Scientist: A leucine in a loop of the target, a bacterial RNA-binding protein, lies at the heart of this site. The binder is a nanobody, and both chains are numbered sequentially, without an antibody numbering scheme.

The target sequence is: MSGLTHLIIDGSNILHAWPELRALLKRDRDAARARLIDRLAPIHDLEAIRLTLVFDGRGPELVVEHPVGPASFSIIYTPAGTTADDVIEQLVARSATPATCLVATDDQAERSTIEAAGAAWCSARELEARSATASQRQTANTARLNRQTAKTWRTPPPC

The starting nanobody is: QVQLVESGGGSVQAGGSLRLSCAASGSLSSNMSLGWFRQAPGKEREGVAALSGGTGKTYYADSVKGRFTVSLDNAKNTVYLQMNSLKPEDTALYYCAAFYLGGLITLSESLYDYWGQGTQVTVSA

Predicted starting complex, target first:
């Protein structure tokens, strides 16, 4: 994805779409959300892009967390009465460069809205493939570096 | 681009009041959310109060609920923080901040794009 600067993920949509996460979601929503964060981290680490994952919340305010560490990987929990797709639409609308935003969702209404705002979308299956590719590359890079030189951990950039 | 300038800081005895002002050098719009943050010496910056430019909704940190009130004067492009019943633990550098996200409010600083330079509030026992 040449020119991509911001990957935005409809977390509720993906939780229901990926078979592993859908199964886990039936038992433990927090575990399913944590697993999704883990699956997305290789994309953020290897592609050097801003990543925003949006979940529906129930509180009075919007909450932003950075569980991976860098501010470039954000988890947003929406306030009660505001859906993830409402927040995603506004994130695209506030972007100075909406053409460099990619929204991961299978929801057709959401796709239409973000296209009207100038952004692109990818399917949940495409996101899953991107995650798997990034994980494979991260594993291969670590093995190569361990063989060649003293270990140099990639730390999150300072914000 | 929005520039924010705080004023109204100073020294006051516990139990006193202060009113902080935040003047904006751009139009405040219904898409804009505004917040007050504070940083005490040796502590991380924390959210104090937030206000939606569009809906007028407000949200406060538990530590200031009932004592602090945030308000907006659209005609003057100015946000206020009225601080009553001040305590020594309210001593901090106070920042005004803003961001655009459909008027949603948050005490999470990471969404705030525009920041003032801060105004000092000191509350003596």
């Amino acid at each position: 994805m040449s020119g991509l600067t911001h990957l935005i993920i409809d977390g509720s949509n993906i939780l229901h779409a990926w078979p592993e996460l859908r199964a886990l979601l039936k038992r433990d929503r927090d575990a399913a959300r944590a697993r999704l964060i883990d699956r997305l981290a290789p994309i953020h680490d290897l592609e050097a892009i801003r990543l925003t994952l949006v979940f529906d919340g129930r509180g009075p305010e919007l909450v932003v967390e950075h569980p991976v560490g860098p501010a470039s990987f954000s988890i947003i929990y929406t306030p009660a009465g505001t859906t993830a797709d409402d927040v995603i639409e506004q994130l695209v609308a506030r972007s100075a460069t909406p053409a460099t935003c990619l929204v991961a969702t299978d929801d057709q209404a959401e796709r239409s809205t973000i296209e009207a705002a100038g952004a692109a979308w990818c399917s949940a299956r495409e996101l899953e493939a991107r995650s798997a590719t990034a994980s494979q590359r991260q594993t291969a890079n670590t093995a190569r570096l361990n063989r060649q030189t003293a270990k140099t951990w990639r730390t999150p950039p300072p914000c | 681009q929005v520039q924010l300038v705080e004023s109204g800081g100073g020294s006051v005895q516990a139990g006193g009041s202060l009113r902080l002002s935040c003047a904006a050098s751009g139009s405040l719009s219904s898409n804009m959310s505004l917040g007050w943050f504070r940083q005490a010496p040796g502590k991380e910056r924390e959210g104090v109060a937030a206000l939606s430019g569009g809906t007028g909704k407000t949200y406060y940190a538990d530590s200031v609920k009932g004592r602090f009130t945030v308000s907006l004067d659209n005609a003057k492009n100015t946000v206020y923080l009225q601080m009553n019943s001040l305590k020594p633990e309210d001593t901090a550098l106070y920042y005004c901040a803003a961001f655009y996200l459909g008027g949603l409010i948050t005490l999470s600083e990471s969404l705030y794009d525009y920041w003032g330079q801060g105004t000092q509030v000191t509350v003596s026992a």

How do they meet?

Colleague: Every structure and outcome here comes from computation, and none from experiment. The nanobody's CDR3 runs along the target from E61 to H66, past that leucine, L62, and also reaches a target helix carrying Q90, L91 and R94. CDR2 rests beside the target's P60 and E61. Each step is compared with the parent, the best design up to that point.

Scientist: What does Y100H, in CDR3, do?

Colleague: Predicted affinity is much lower, and the parent stays. The binder's Y100 hydrogen-bonds through its backbone to the target's R94, whereas the variant has no reliable placement on the target. Histidine has the same backbone, so perhaps the larger tyrosine ring helps hold the loop in shape.

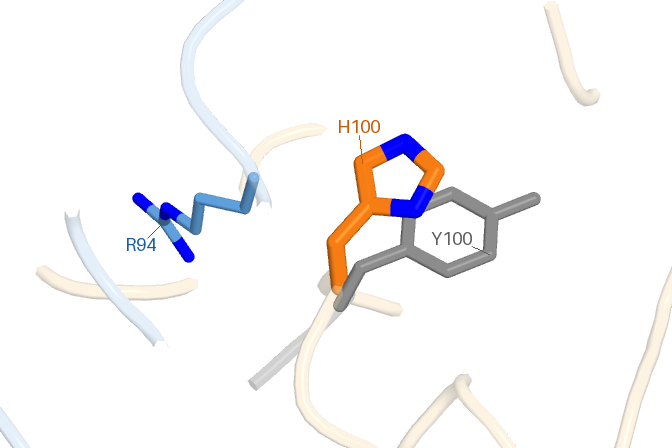
Y100H near the target's R94, with the old side chain gray, the new one orange and target residues blue. Each close-up shows one of several predicted models, with close polar atoms joined by dashes; the text follows the consensus of the predictions, so the two can differ.

Scientist: And T55N in CDR2 together with I105V in CDR3?

Colleague: The pair is computed to be favorable and becomes the parent. Binder position 55 has no lasting target contact before or after. The slightly smaller V105 keeps the backbone-to-backbone hydrogen bond with the target's L62, and the binder's L104 gains contact with the target's P79. The loop may settle more snugly, but neither substitution can be credited alone.

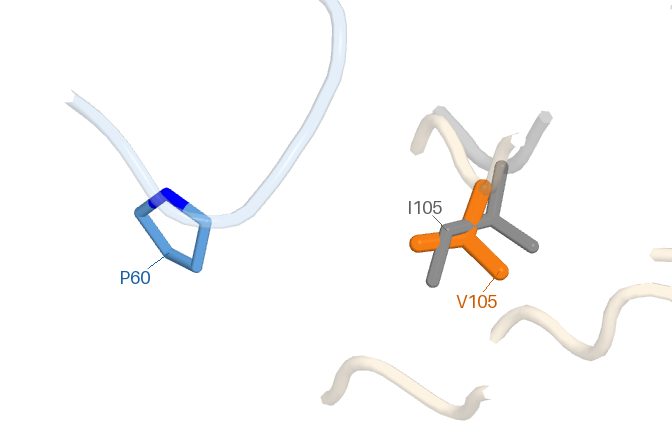
I105V beside the target's P60.

Scientist: How does Y100D fare?

Colleague: The predicted effect is strongly negative, so it is dropped. An aspartate might seem a natural partner for the target's R94, but the parent's bond there comes from the backbone, and the variant's binding mode is uncertain. As with histidine, losing the tyrosine may deprive the loop of support.

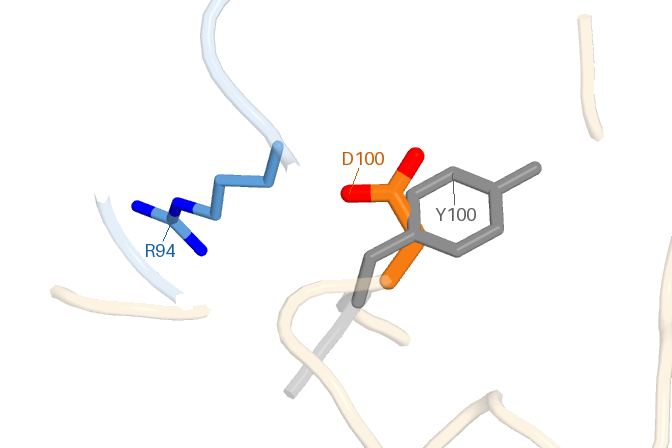
Y100D with the target's R94.

Scientist: What about Y59R in CDR2 with V105K?

Colleague: Predicted affinity falls a long way, and neither is kept. The binder's Y59 lies against the target's P60 and E61, and V105 pairs with the backbone of the target's L62. No dependable arrangement emerges with the two long, positive side chains. They may fit poorly despite the acidic E61 nearby, though either could be responsible.

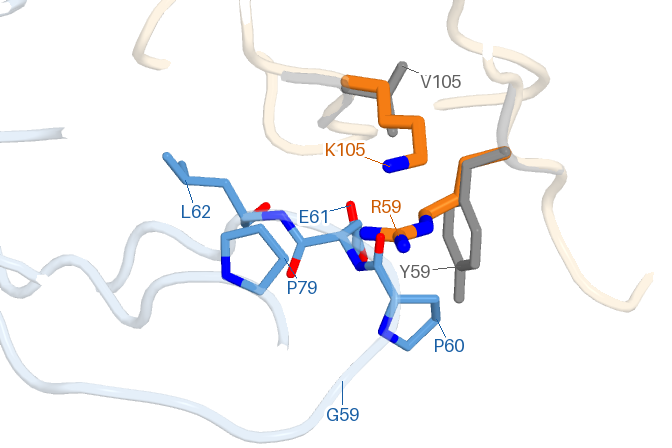
Y59R and V105K among the target's P60, E61, L62 and P79.

Scientist: What happens with D113N, near the end of CDR3?

Colleague: It is computed to be very unfavorable, and the parent stands. The binder's D113 forms a salt bridge with the target's R94. Asparagine has nearly the same shape but no charge, and the complex becomes ill-defined, which suggests that the charge matters in this parent.

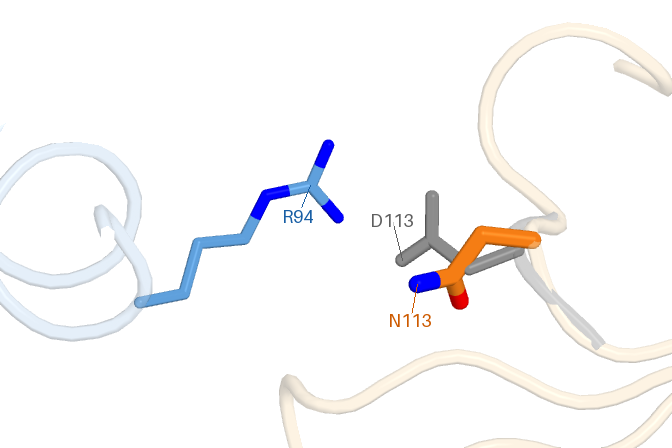
D113N and the target's R94.

Scientist: Suppose Y59N is combined with L107F in CDR3.

Colleague: That has a large negative predicted effect and is not carried forward. Asparagine offers less surface than tyrosine to the target's P60 and E61, and phenylalanine adds bulk where the binder's L107 bonds through its backbone to E61. Either might disturb that corner, but the variant is too poorly placed to tell.

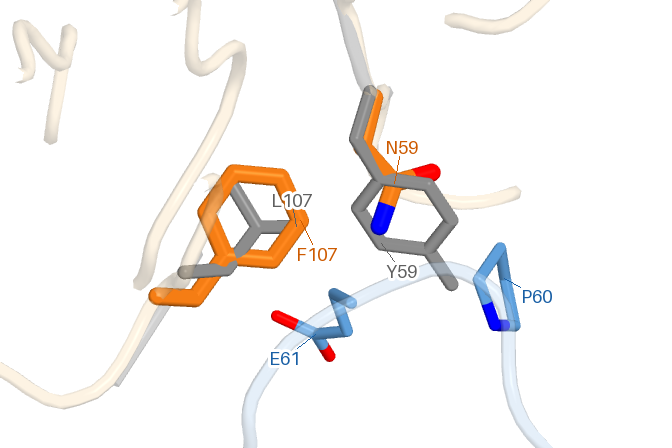
Y59N and L107F by the target's P60 and E61.

Scientist: How about S110R, also in CDR3?

Colleague: Predicted affinity is far lower, so serine stays. The binder's S110 hydrogen-bonds to the target's H66, and with arginine no clear binding mode remains. A short hydroxyl side chain suits a close partner, while arginine is probably too long to make the same bond.

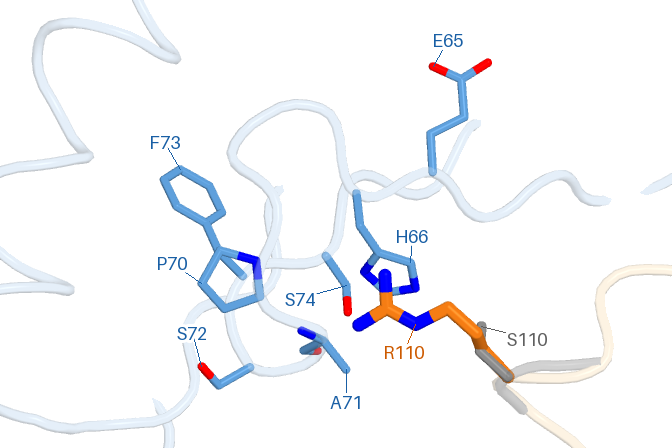
S110R near the target's E65, H66 and F73.

Scientist: And Y59S with Y100F?

Colleague: Together they are computed to be highly unfavorable and are set aside. Serine removes the ring that meets the target's P60 and E61, while phenylalanine removes only a hydroxyl from the binder residue next to the target's R94. The docking becomes uncertain, and although the first change is larger, the pair cannot show that the second is harmless.

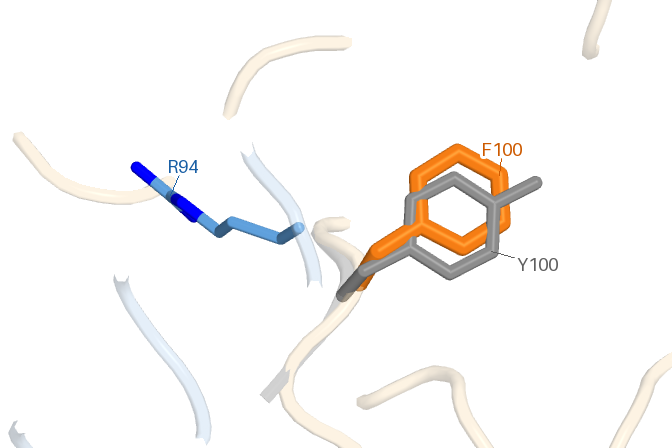
Y100F beside the target's R94.

Scientist: What comes of D113W?

Colleague: Its predicted effect is sharply negative, leaving the parent in place. Tryptophan can stack against arginine, but no convincing complex appears once the salt bridge to the target's R94 is removed. Both replacements here lack the negative charge, which is the simplest shared explanation.

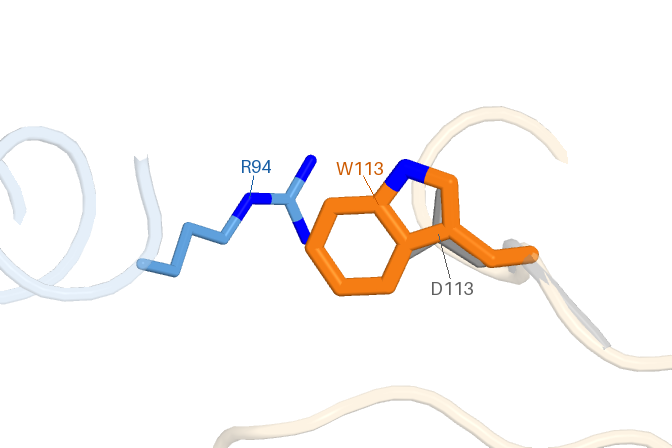
D113W next to the target's R94.

Scientist: What do F99L and T106S, both in CDR3, do together?

Colleague: They lower predicted affinity greatly, and the parent is retained. The binder's F99 only grazes the target's R94, while T106 touches the target's L62 and hydrogen-bonds to its backbone. Serine keeps the hydroxyl, yet the variant finds no settled position. These contacts don't explain the loss.

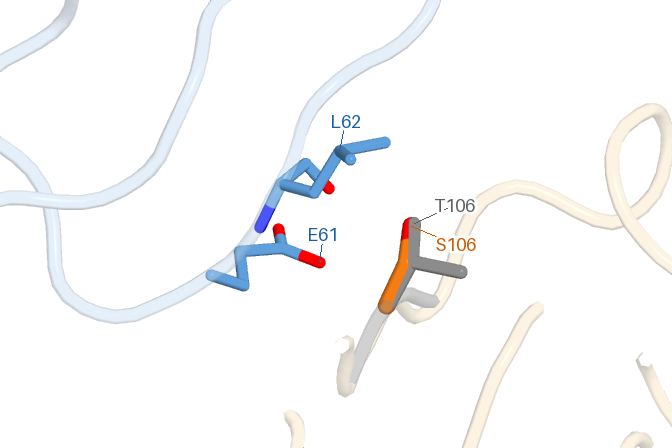
T106S with the target's E61 and L62.

Scientist: And L111I, in the same loop?

Colleague: The predicted effect is positive, and this is the new parent. The binder's leucine and isoleucine both rest against the target's V64, so the contact partner is unchanged. Isoleucine is just as hydrophobic but branches closer to the backbone, which may fit this patch on the target's strand better.

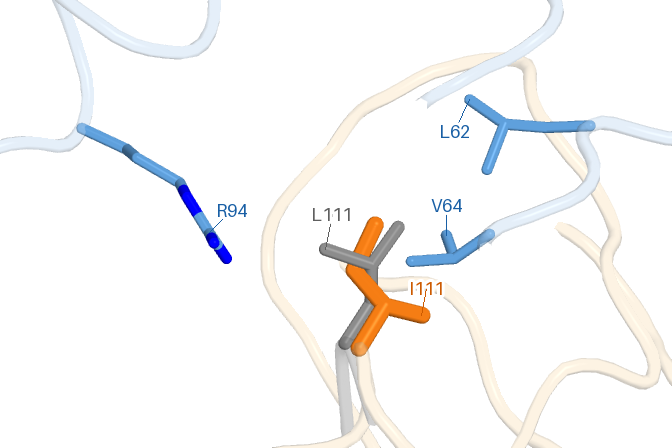
L111I among the target's L62, V64 and R94.

Scientist: What does G102N do in CDR3?

Colleague: Predicted affinity is higher, so N102 joins the parent. The binder's backbone hydrogen bond to the target's Q90 persists, and over in CDR2, K57 gains a hydrogen bond to the backbone of the target's P60. Asparagine tolerates many of the turn shapes that glycine adopts while being less flexible, so the benefit may come indirectly from a steadier loop.

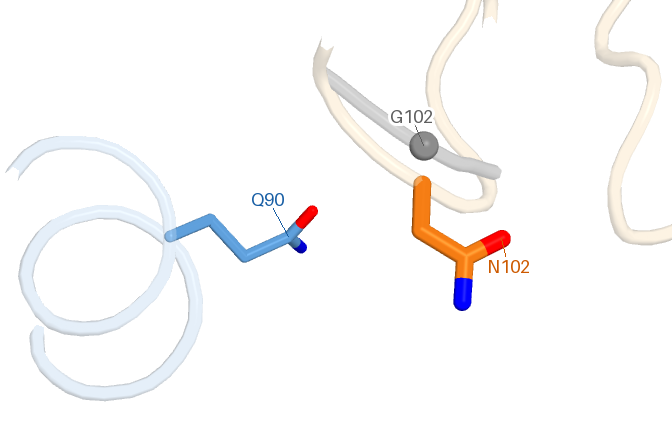
G102N at the target's Q90.

Scientist: How does its near neighbor respond to L104I?

Colleague: The predicted effect is essentially neutral, and the parent keeps leucine. The binder's L104 nestles against the target's P79 and T82. Isoleucine keeps those contacts and adds the target's L62, which the binder's I111 now touches too. Either hydrophobic shape seems to serve, and extra contacts need not mean a better design.

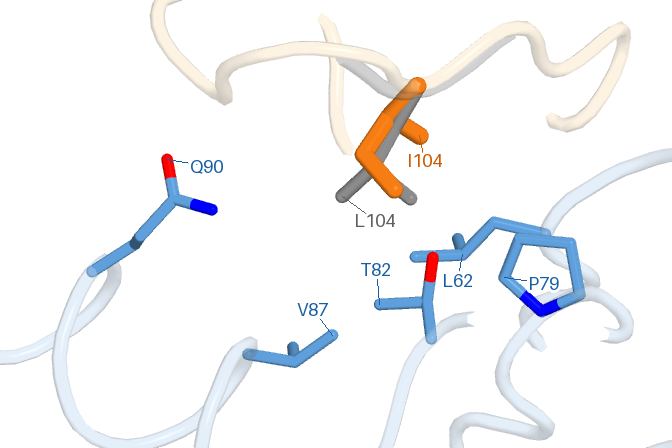
L104I near the target's L62, P79 and T82.

Scientist: What about T106D?

Colleague: That is computed to be strongly unfavorable and is discarded. The binder's threonine can donate a hydrogen bond to the backbone of the target's L62, but a charged aspartate can only accept one, and it would sit near the target's acidic E61. That mismatch may be why the variant lacks a well-defined fit.

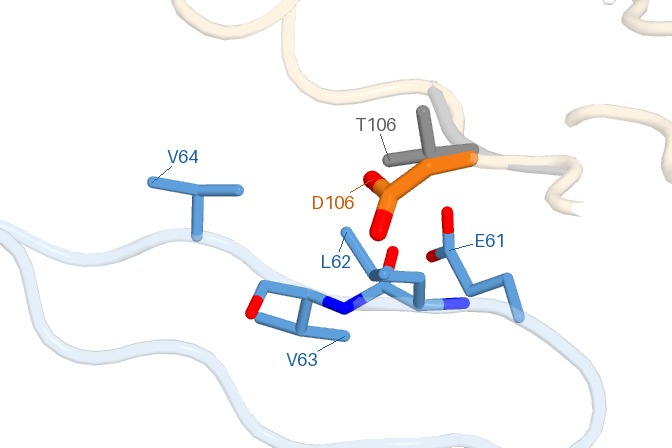
T106D along the target's E61, L62, V63 and V64.

Scientist: And I111D?

Colleague: Predicted affinity drops steeply, so isoleucine remains. The substitution puts a charge where the binder covers the target's hydrophobic V64, and the interface can no longer be modelled with confidence. Since leucine and isoleucine both make that contact, the position appears to need a nonpolar side chain.

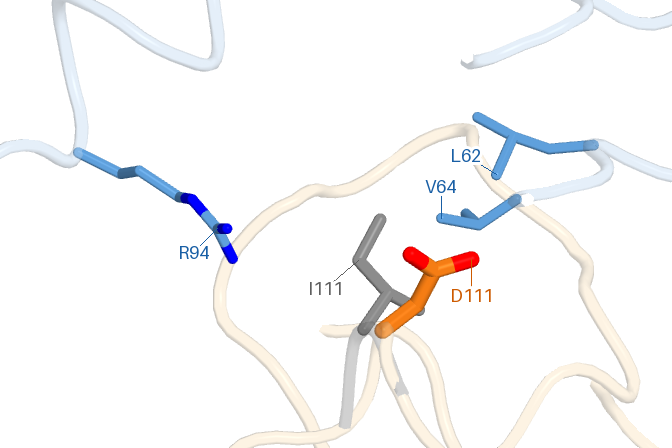
I111D with the target's L62, V64 and R94.

Scientist: What happens when Y59H is paired with L104G?

Colleague: The predicted effect is heavily negative, and the parent is unchanged. Histidine offers a smaller, more polar ring to the target's P60 and E61, and glycine removes the side chain that meets the target's P79 and T82. Lost packing plausibly explains the uncertain docking, but the two contributions cannot be separated.

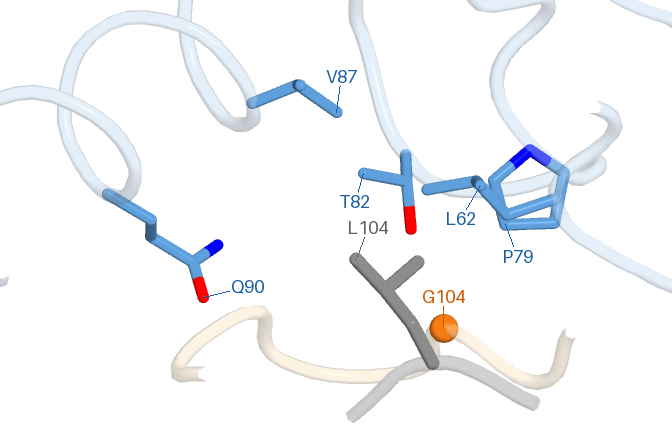
L104G beside the target's L62, P79 and T82.

Scientist: What does T106S do alone?

Colleague: It is computed to be favorable and enters the parent. Like threonine, serine touches the target's L62 and hydrogen-bonds to its backbone, and the binder's L101 picks up contact with the target's L91. The hydroxyl seems to be the useful part, with the methyl group dispensable. This casts suspicion on F99L in the earlier pair, although the parent has changed since then.

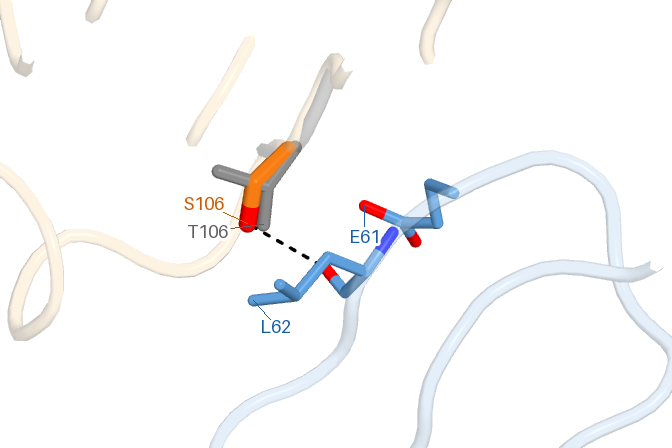
T106S by the target's E61 and L62.

Scientist: And Y100W with L101H, side by side in CDR3?

Colleague: Predicted affinity is much lower, and both are rejected. In this parent the binder's Y100 only brushes the target's R94, while L101 lies against the target's Q90 and L91. The variant has no trustworthy placement. A bulkier ring could distort the loop, or a polar histidine could spoil the packing on the helix.

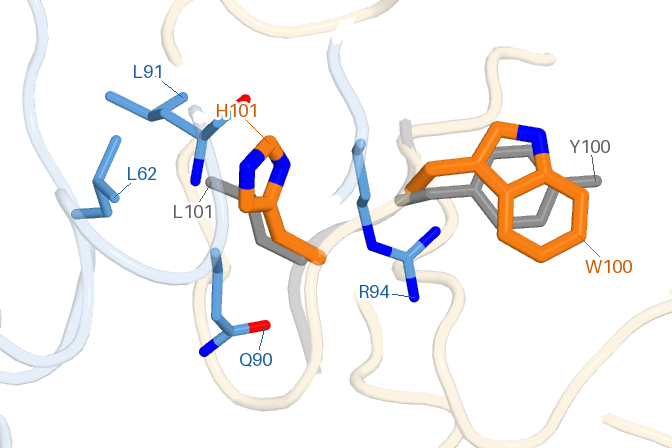
Y100W and L101H near the target's Q90, L91 and R94.

Scientist: Which design comes out best overall?

Colleague: The one carrying T55N, G102N, I105V, T106S and L111I. Its predicted affinity is far higher than that of the starting design, and its interface is modelled with confidence.

Its sequence is: QVQLVESGGGSVQAGGSLRLSCAASGSLSSNMSLGWFRQAPGKEREGVAALSGGNGKTYYADSVKGRFTVSLDNAKNTVYLQMNSLKPEDTALYYCAAFYLNGLVSLSESIYDYWGQGTQVTVSA

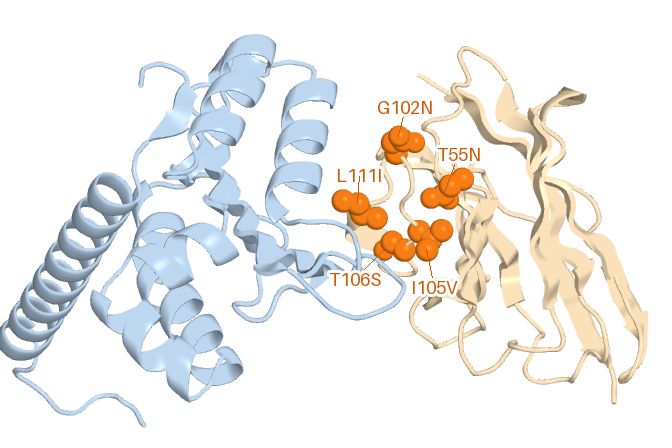
The whole final complex, with the target pale blue, the binder pale orange and the side chains that differ from the start as orange spheres.

Scientist: So what does this target want from a binder?

Colleague: The predictions favor a CDR3 that follows the target from E61 to H66. The binder's V105 and L107 bond through their backbones to the target's L62 and E61, while small hydroxyl side chains at 106, 108 and 110 reach the backbones of L62 and V64 and the side chain of H66. Hydrophobic side chains flank these bonds, with the binder's L101 on the target's Q90 and L91, leucine or isoleucine at 104 on P79 and T82, and I111 on V64. The binder's N102 holds the target's Q90 through its backbone, and K57 and Y59 engage the target around P60.

They also favor keeping the binder's Y100 and D113, although neither is among the main contacts of the final interface. Y59 is worth keeping too, with the caveat that it is only ever changed alongside another residue. The things to avoid are aspartate at 106 or 111, a long charged side chain at 110, and loss of the negative charge at 113. The predicted gains come from modest substitutions that preserve the existing hydrogen bonds and hydrophobic packing at the altered positions.